The target was Tail component: MKAKELYKILSSTKIPCAYMIHTEKVSPPFLIYRGSGANNFKSDDEVYYTDYGYTIEYYFKEKDEEKEEAIEKVLNQNKIIWEKSEDVYIDSEKLFLIYYTI

The starting antibody Fv, numbered sequentially along each chain: VH: QVQLVQSGAEVKKPGSSVKVSCKASGGSFSWSIFSWVRQAPGQGLEYLGEVLPLIGNINYNKKFKGRVTITADKSTSTAYMELSSLRSEDTAVYYCARMYDMFKPLPLVKAYWGQGTMVTVSS VL: DVVMTQSPLSLPVTLGQPASISCRSSQSLLFYDGTTALNWFQQRPGQSPRRLIYKGSNRASGVPDRFSGSGSGTDFTLKISRVEAEDVGVYYCMQHPEYPRTFGQGTKLEIK

This is the structural model for those sequences.
């Protein structure tokens, strides 16, 4: 999946979305997505890479399960398999993070 | 003030490995993306890969297929790049760079580069 | 991989005169939000690179306003309105929407 395609999918949630960083001020909630390297697959004989995937980062100040469900719905509608993190608190930014690995 | 300090120059034999460290001070280590870029003598810049320490997101340049290992140690605020099976064409200055900050929507993602680590592979 | 092609590779310029460096990508760097995923870096002799321009046209912090970036799609330009002695070095474009991130070959700017 190309970054442009994922942008279109995530933007349909109406949550402000950017690749890598937002270069303008944006208020939570917002999405950032970036390429995730394949985990190195090691055996005794060789290192093995999987294809590039993405990590989708959802930043928020207030818990809003409807926005989480909106993200998950658009991923499901596009047949994208995802794994969801716990809520992660980022003290220095006073923000919460949930990340999805796809 | 953000600073990236790299380990010192190394001379290596073909077939061996090298591990370059990049100690970050200032700024947020966990929330910054650390990239590794090399420059052979008289040549241009070549991307090796990057890591986001917070979530362990790592991306490699497929050109180096299996030879590059990038890690980050949050407890010491240090990123590492290891290049294995060294060849003479791997002779280069290796840079770490903090090119992006996830949470600072700018006008500046100011890129901070380490001083570079010369790795010489000689037979 | 996305191929980044710079021209010229060598650019001798008279002090105080303008300079222009071209960068072409093998595919569009334009996103739907109208942004351009292109960086310009400067490497002065004996120094580490530094970013000049991000997202096609935005100057990084501390970069003089004589530097400007323009272009979209596959064609990009870095301009220096009046070259100063401190501008000597090698200039690189870099794309970042695609993995691996790739650089142009570099343009060496020299004073005549």
């Amino acid at each position: 999946m190309k970054a442009k395609e994922l942008y279109k999918i995530l933007s349909s949630t109406k949550i402000p979305c950017a690749y890598m960083i937002h270069t303008e001020k944006v208020s939570p909630p917002f999405l950032i997505y970036r390429g995730s390297g394949a985990n190195n697959f090691k055996s005794d004989d060789e290192v093995y890479y999987t294809d590039y995937g993405y990590t989708i980062e959802y930043y928020f100040k207030e818990k809003d399960e409807e926005k989480e469900e909106a993200i998950e719905k658009v991923l499901n509608q596009n047949k994208i398999i995802w794994e969801k993190s716990e809520d992660v608190y980022i003290d220095s930014e006073k923000l919460f993070l949930i990340y999805y690995t796809i | 003030q953000v600073q990236l300090v790299q380990s010192g120059a190394e001379v290596k034999k073909p077939g061996s490995s090298v591990k370059v460290s990049c100690k970050a001070s200032g700024g947020s280590f966990s929330w910054s993306i650390f990239s590794w870029v090399r420059q052979a003598p008289g040549q241009g810049l070549e991307y090796l890969g990057e890591v986001l320490p917070l979530i362990g997101n790592i991306n490699y340049n497929k050109k180096f297929k299996g030879r590059v290992t990038i890690t980050a140690d949050k407890s010491t605020s240090t990123a590492y790049m290891e290049l294995s099976s060294l060849r003479s064409e791997d002779t280069a200055v290796y840079y770490c760079a903090r090119m992006y900050d996830m949470f600072k929507p700018l006008p500046l993602v100011k890129a901070y580069w380490g001083q570079g680590t010369m790795v010489t592979v000689s037979s | 991989d996305v191929v980044m092609t710079q021209s010229p590779l060598s650019l001798p310029v008279t002090l105080g005169q303008p300079a222009s460096i071209s960068c072409r990508s093998s595919q569009s760097l334009l996103f739907y939000d109208g942004t351009t995923a292109l960086n310009w870096f400067q490497q002065r002799p004996g120094q580490s690179p530094r970013r000049l321009i991000y997202k096609g046209s935005n100057r990084a912090s501390g970069v003089p306003d004589r530097f400007s970036g323009s272009g979209s799609g596959t064609d990009f330009t870095l301009k220096i309105s009046r070259v100063e002695a401190e501008d000597v070095g090698v200039y690189y474009c870099m794309q970042h929407p695609e993995y691996p991130r790739t650089f142009g070959q570099g343009t060496k700017l020299e004073i005549k």

All structures and outcomes described here were computed predictions, and none was measured in an experiment.

## Round 1: H:N59R + L:P97S

In CDR-H2, H:N59 hydrogen-bonded to the backbone of target G35 and touched G37, while in CDR-L3 the backbone of L:P97 bonded to Y19 (H: and L: mark the heavy and light chains; target residues have no prefix). The double mutant ranked worse, leaving the start as the incumbent. It could not be placed reliably on the target, and neither mutation could be blamed alone.

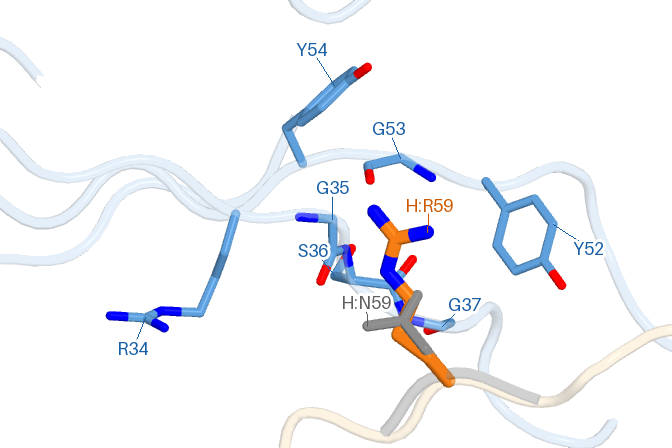
H:N59R laid onto the earlier pose near G35, S36 and G37, with the old side chain gray, the new one orange and target residues blue. These views use one predicted model apiece and draw its polar contacts as dashes; the description keeps to bonds found in a majority of the models.

## Round 2: L:R101F

L:R101 in CDR-L3 rested against M20. With phenylalanine the ranking was about the same, and the incumbent stayed. The ring found no steady partner, and H:N57, H:I58 and H:Y60 lost hydrogen bonds to the target. The contacts did not explain why this cost so little.

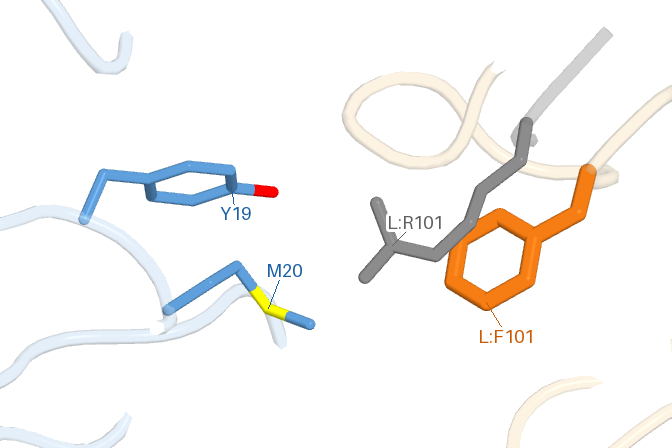
L:R101F beside target Y19 and M20.

## Round 3: H:M102I

H:M102 in CDR-H3 lay against the strand residues R34 and Y59. Isoleucine brought a predicted gain and entered the incumbent. It touched only Y59, and H:N57 lost its bond to G35, but H:W31 reached S92, H:L54 reached I90 and H:P105 reached E24. The shorter, branched side chain may have let neighboring loops settle closer.

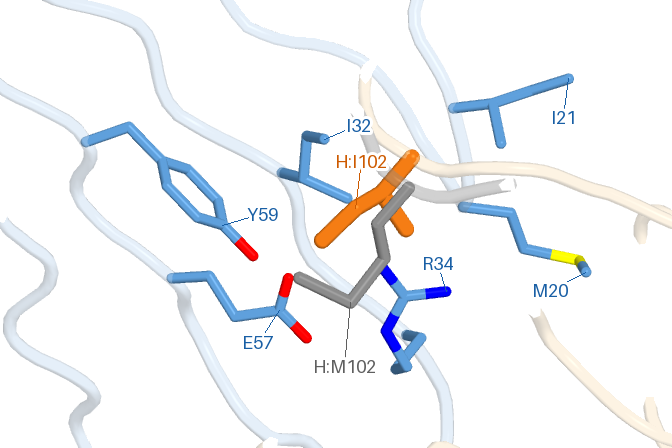
H:M102I among target I32, R34, E57 and Y59.

## Round 4: H:L52T

H:L52 in CDR-H2 leaned on R34. The modelled interaction became far weaker, and the mutation was dropped. Threonine hydrogen-bonded to R34, but H:N57 lost its bonds to S36 and T55, and H:F103 left I90. A polar bond apparently could not replace leucine's nonpolar bulk against the long arginine side chain.

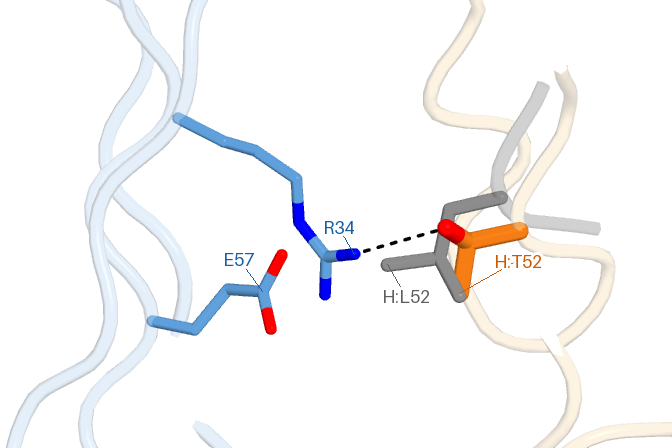
H:L52T near target R34 and E57.

## Round 5: H:N57Q + H:D101M

H:N57 in CDR-H2 touched R34 and hydrogen-bonded to S36 and T55; H:D101 in CDR-H3 had no stable target contact. The pair gave a predicted loss and was discarded. Glutamine bonded to T55 and the G35 backbone, while methionine found no lasting partner. The pose shifted, adding contacts at Y19, I21 and K25 but removing others at E57, Y59 and S92. Either mutation could have caused the movement.

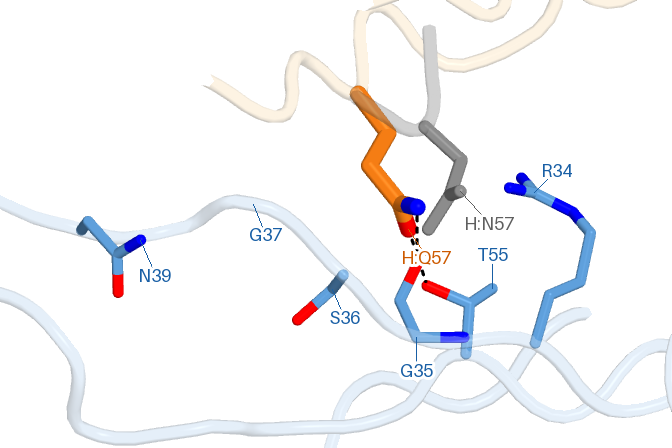
H:N57Q with target G35, S36 and T55.

## Round 6: H:N59G

In the incumbent, H:N59 hydrogen-bonded to the backbones of G35 and G37. Glycine ranked worse and was not kept. It only grazed this loop, and the backbone bond between H:I58 and G37 disappeared too. A glycine-rich loop offers mostly backbone groups, which asparagine's amide probably suited.

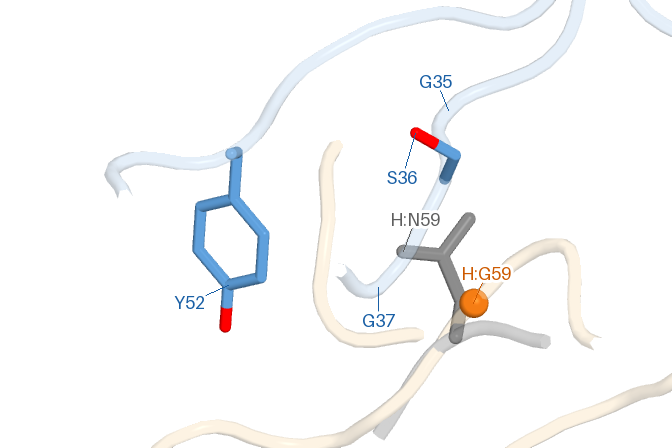
H:N59G facing target G35, S36 and G37.

## Round 7: H:I55W

H:I55 in CDR-H2 sat against E57 and Y99 on the target's strands. Tryptophan weakened the modelled interaction, so isoleucine stayed. The ring also reached T55 and L97, but H:N57 lost its bond to S36 and H:P105 left E24. Accommodating it may have disturbed the fit elsewhere.

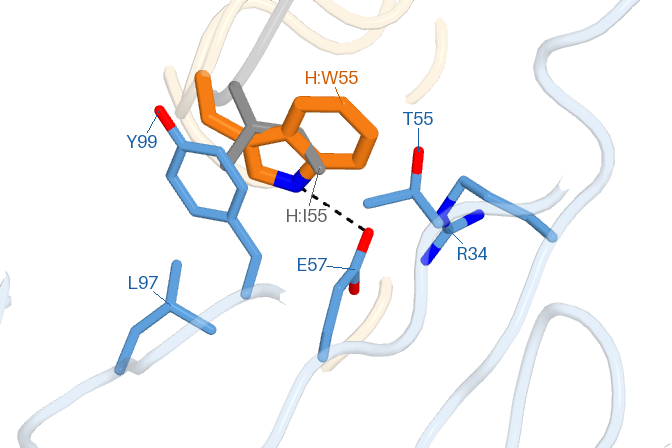
H:I55W among target T55, E57, L97 and Y99.

## Round 8: H:I55F

Phenylalanine next replaced the same isoleucine beside E57 and Y99. The predicted loss was large, and the incumbent stood. No dependable pose emerged. Since the bigger tryptophan had done less harm, size alone was a poor explanation; the site seemed to prefer a branched aliphatic shape to a flat ring.

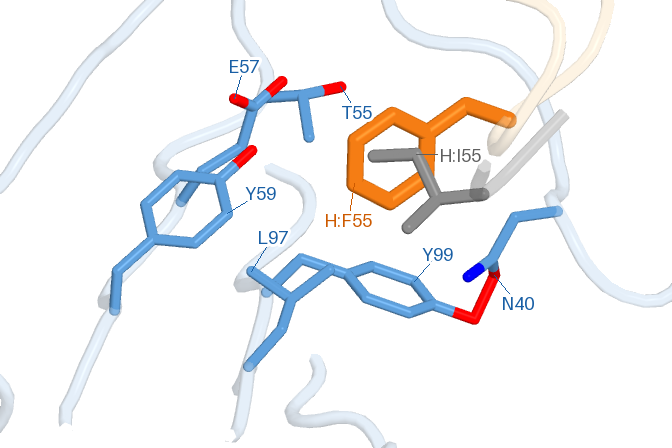
H:I55F near target T55, E57 and Y99.

## Round 9: L:P97L

L:P97 met Y19 through a backbone hydrogen bond. The leucine variant ranked better and became the incumbent. That bond survived, H:N57 replaced H:N59 in bonding to G35, and L:K55 lost a bond to T23. These exchanges did not clearly explain the gain, though removing proline's constraint may have relaxed CDR-L3.

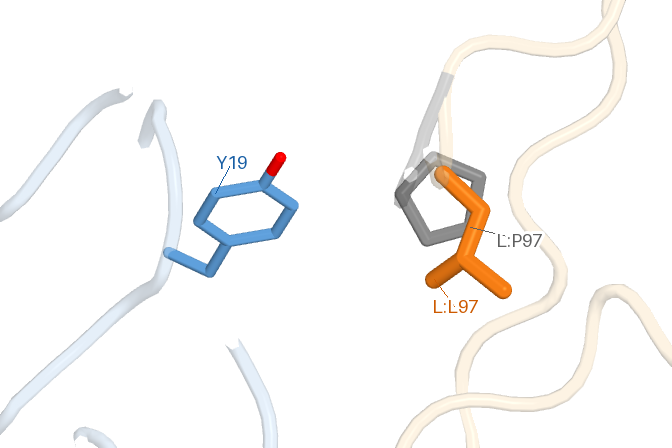
L:P97L beside target Y19.

## Round 10: H:L106P

H:L106 in CDR-H3 touched the loop residue I21. Proline left the ranking essentially unchanged, and the incumbent was retained. It still touched I21, while neighboring H:P105 picked up T23, suggesting that a compact nonpolar residue sufficed here.

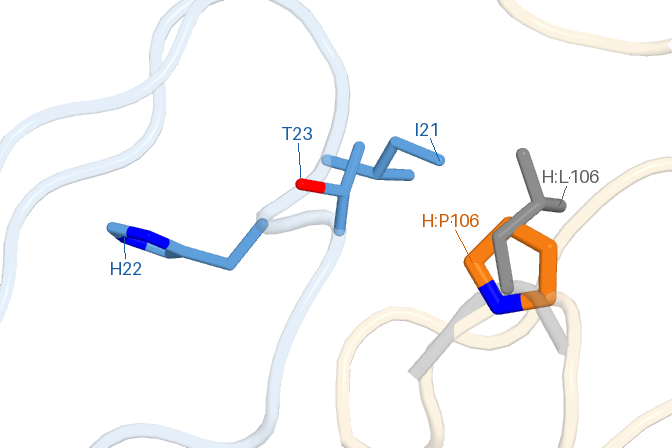
H:L106P alongside target I21, H22 and T23.

## Round 11: H:L106W

The same leucine, against I21, was then exchanged for tryptophan. Neither a clear gain nor a loss was predicted, so leucine remained. Tryptophan covered I21 and T23, and new contacts elsewhere included a salt bridge from L:E98 to K2. The position appeared tolerant of size, and extra contacts did not guarantee a better rank.

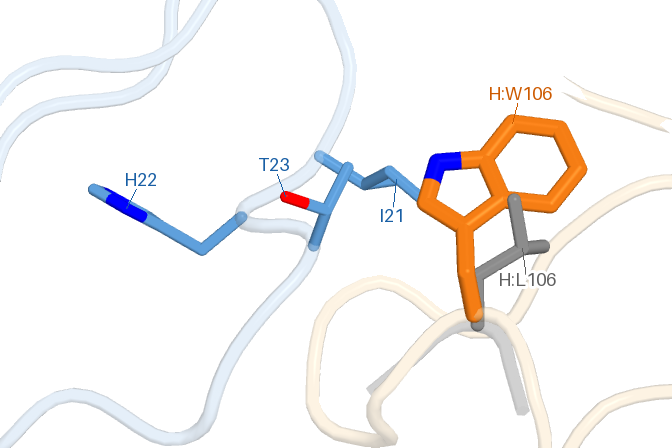
H:L106W alongside target I21, H22 and T23.

## Round 12: L:A37F

L:A37 in CDR-L1 made no consistent contact with the target. With phenylalanine the modelled interaction grew stronger, and the mutation was carried forward. The ring lay against Y19 and M20, L:L97 nestled against Y19, and H:N59 bonded to the G35 and G37 backbones, although L:Y99 lost a bond to G35. The ring probably filled space beside aromatic and nonpolar side chains that alanine could not reach.

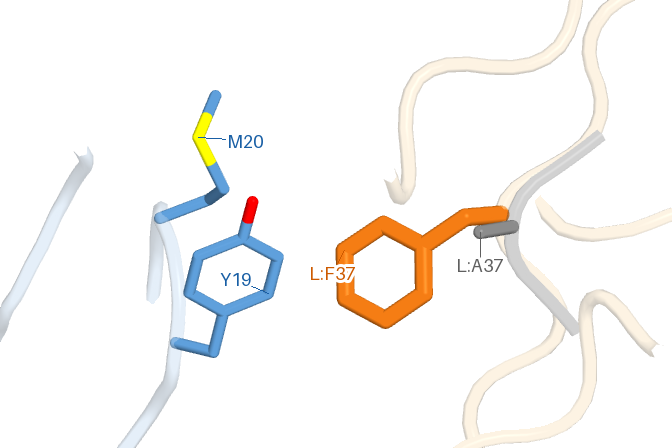
L:A37F beside target Y19 and M20.

## Round 13: H:L106P + L:Y32P

H:L106 now touched I21 and T23, while L:Y32 in CDR-L1 lay along the target's N-terminal helix, touching K4, Y7 and K8. Together the prolines ranked better, and both joined the incumbent. They preserved those contacts except K8, while H:P105 gained T23 and K25 and H:W31 gained E93. Stiffer loops may have helped. H:L106P alone had been neutral, hinting at a role for L:Y32P, but that test used an earlier incumbent, so the credit stayed with the pair.

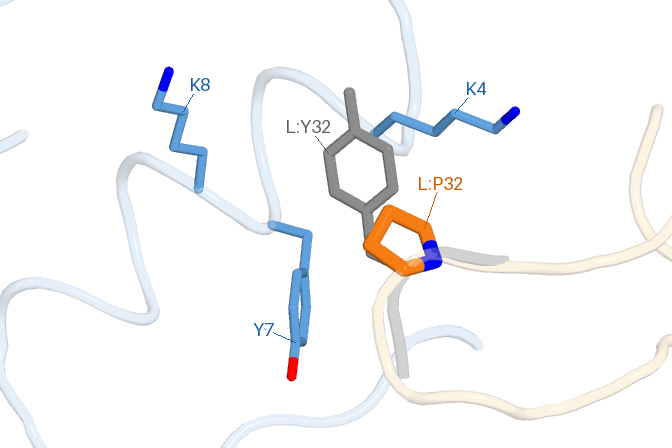
L:Y32P near target K4, Y7 and K8.

## Round 14: H:I102K

H:I102 rested on Y59. Lysine produced a predicted loss and was rejected. It traded that contact for a salt bridge with E57, and H:E50 paired with R34, while H:N57 lost its bond to G35. The new charge pairs probably did not repay the cost of drawing lysine out of water into a site that suited isoleucine.

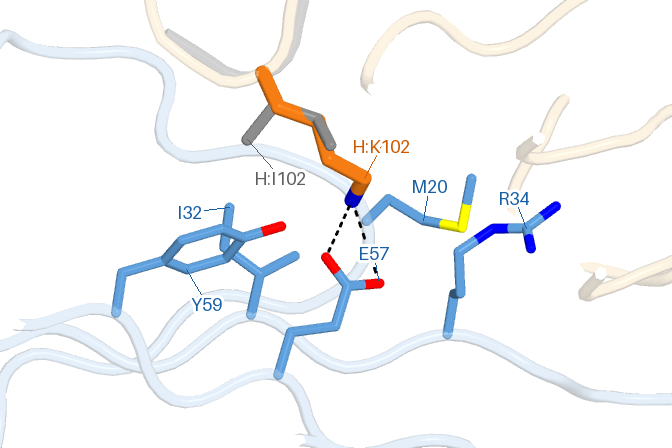
H:I102K among target R34, E57 and Y59.

## Round 15: H:L54R + H:Y100R

H:L54 in CDR-H2 touched I90 and L97, and H:Y100 in CDR-H3 touched I21. This variant ranked far worse, leaving the incumbent in place. H:R54 merely brushed V88, H:R100 still met I21, and H:I102 left Y59. H:W31 exchanged S92 and E93 for L97. Charges facing hydrophobic surfaces were a likely cause, though the two mutations were not tested separately.

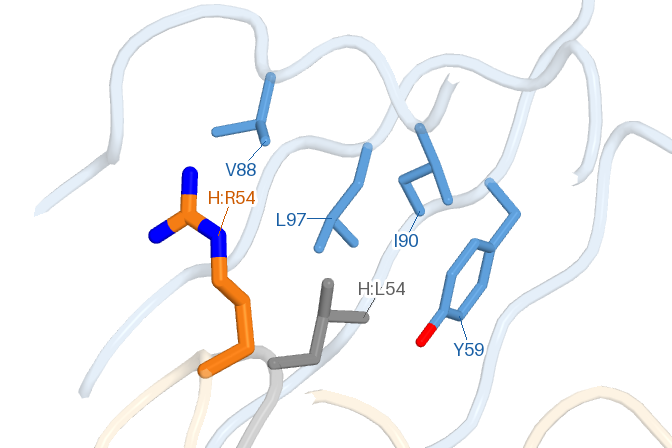
H:L54R near target V88, I90 and L97.

## What the predictions favored

The best design carried H:M102I + H:L106P + L:Y32P + L:A37F + L:P97L and ranked far better than the start, with a confidently predicted interface.

Its sequence was: VH: QVQLVQSGAEVKKPGSSVKVSCKASGGSFSWSIFSWVRQAPGQGLEYLGEVLPLIGNINYNKKFKGRVTITADKSTSTAYMELSSLRSEDTAVYYCARMYDIFKPPPLVKAYWGQGTMVTVSS VL: DVVMTQSPLSLPVTLGQPASISCRSSQSLLFPDGTTFLNWFQQRPGQSPRRLIYKGSNRASGVPDRFSGSGSGTDFTLKISRVEAEDVGVYYCMQHLEYPRTFGQGTKLEIK

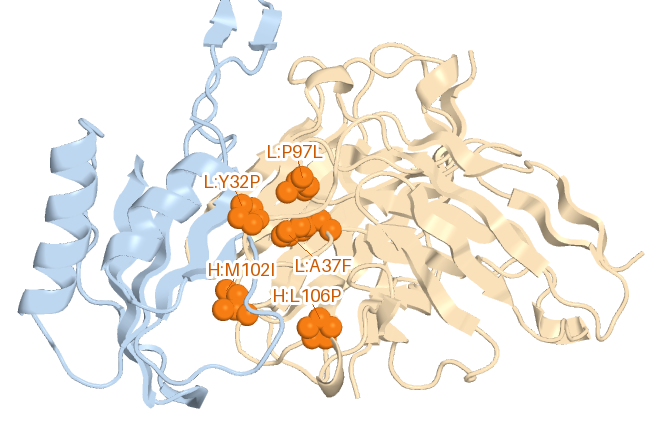
The final complex, with the target pale blue, the binder pale orange and side chains that differ from the start as orange spheres.

Against the target's strands, the predictions favored aliphatic side chains: H:L52 on R34, H:L54 on I90 and L97, H:I55 on T55, E57 and Y99, and H:I102 on Y59. The aromatic H:W31 and H:F103 covered the area around I90, though neither was varied. Along G35 to G37, the preferred arrangement used the short amides of H:N57 and H:N59 and the backbone of H:I58 for hydrogen bonds.

Around Y19 and M20, the predictions favored an aromatic ring at L:37 and leucine at L:97. Proline at L:32, facing the helix, was favored together with proline at H:106, a position that tolerated nonpolar residues of very different sizes.

The changes to avoid, by these predictions, were rings at H:55, a small polar residue at H:52, loss of the side chain at H:59, lysine at H:102 and paired arginines at H:54 and H:100. New hydrogen bonds or salt bridges did not compensate when they displaced a good nonpolar fit.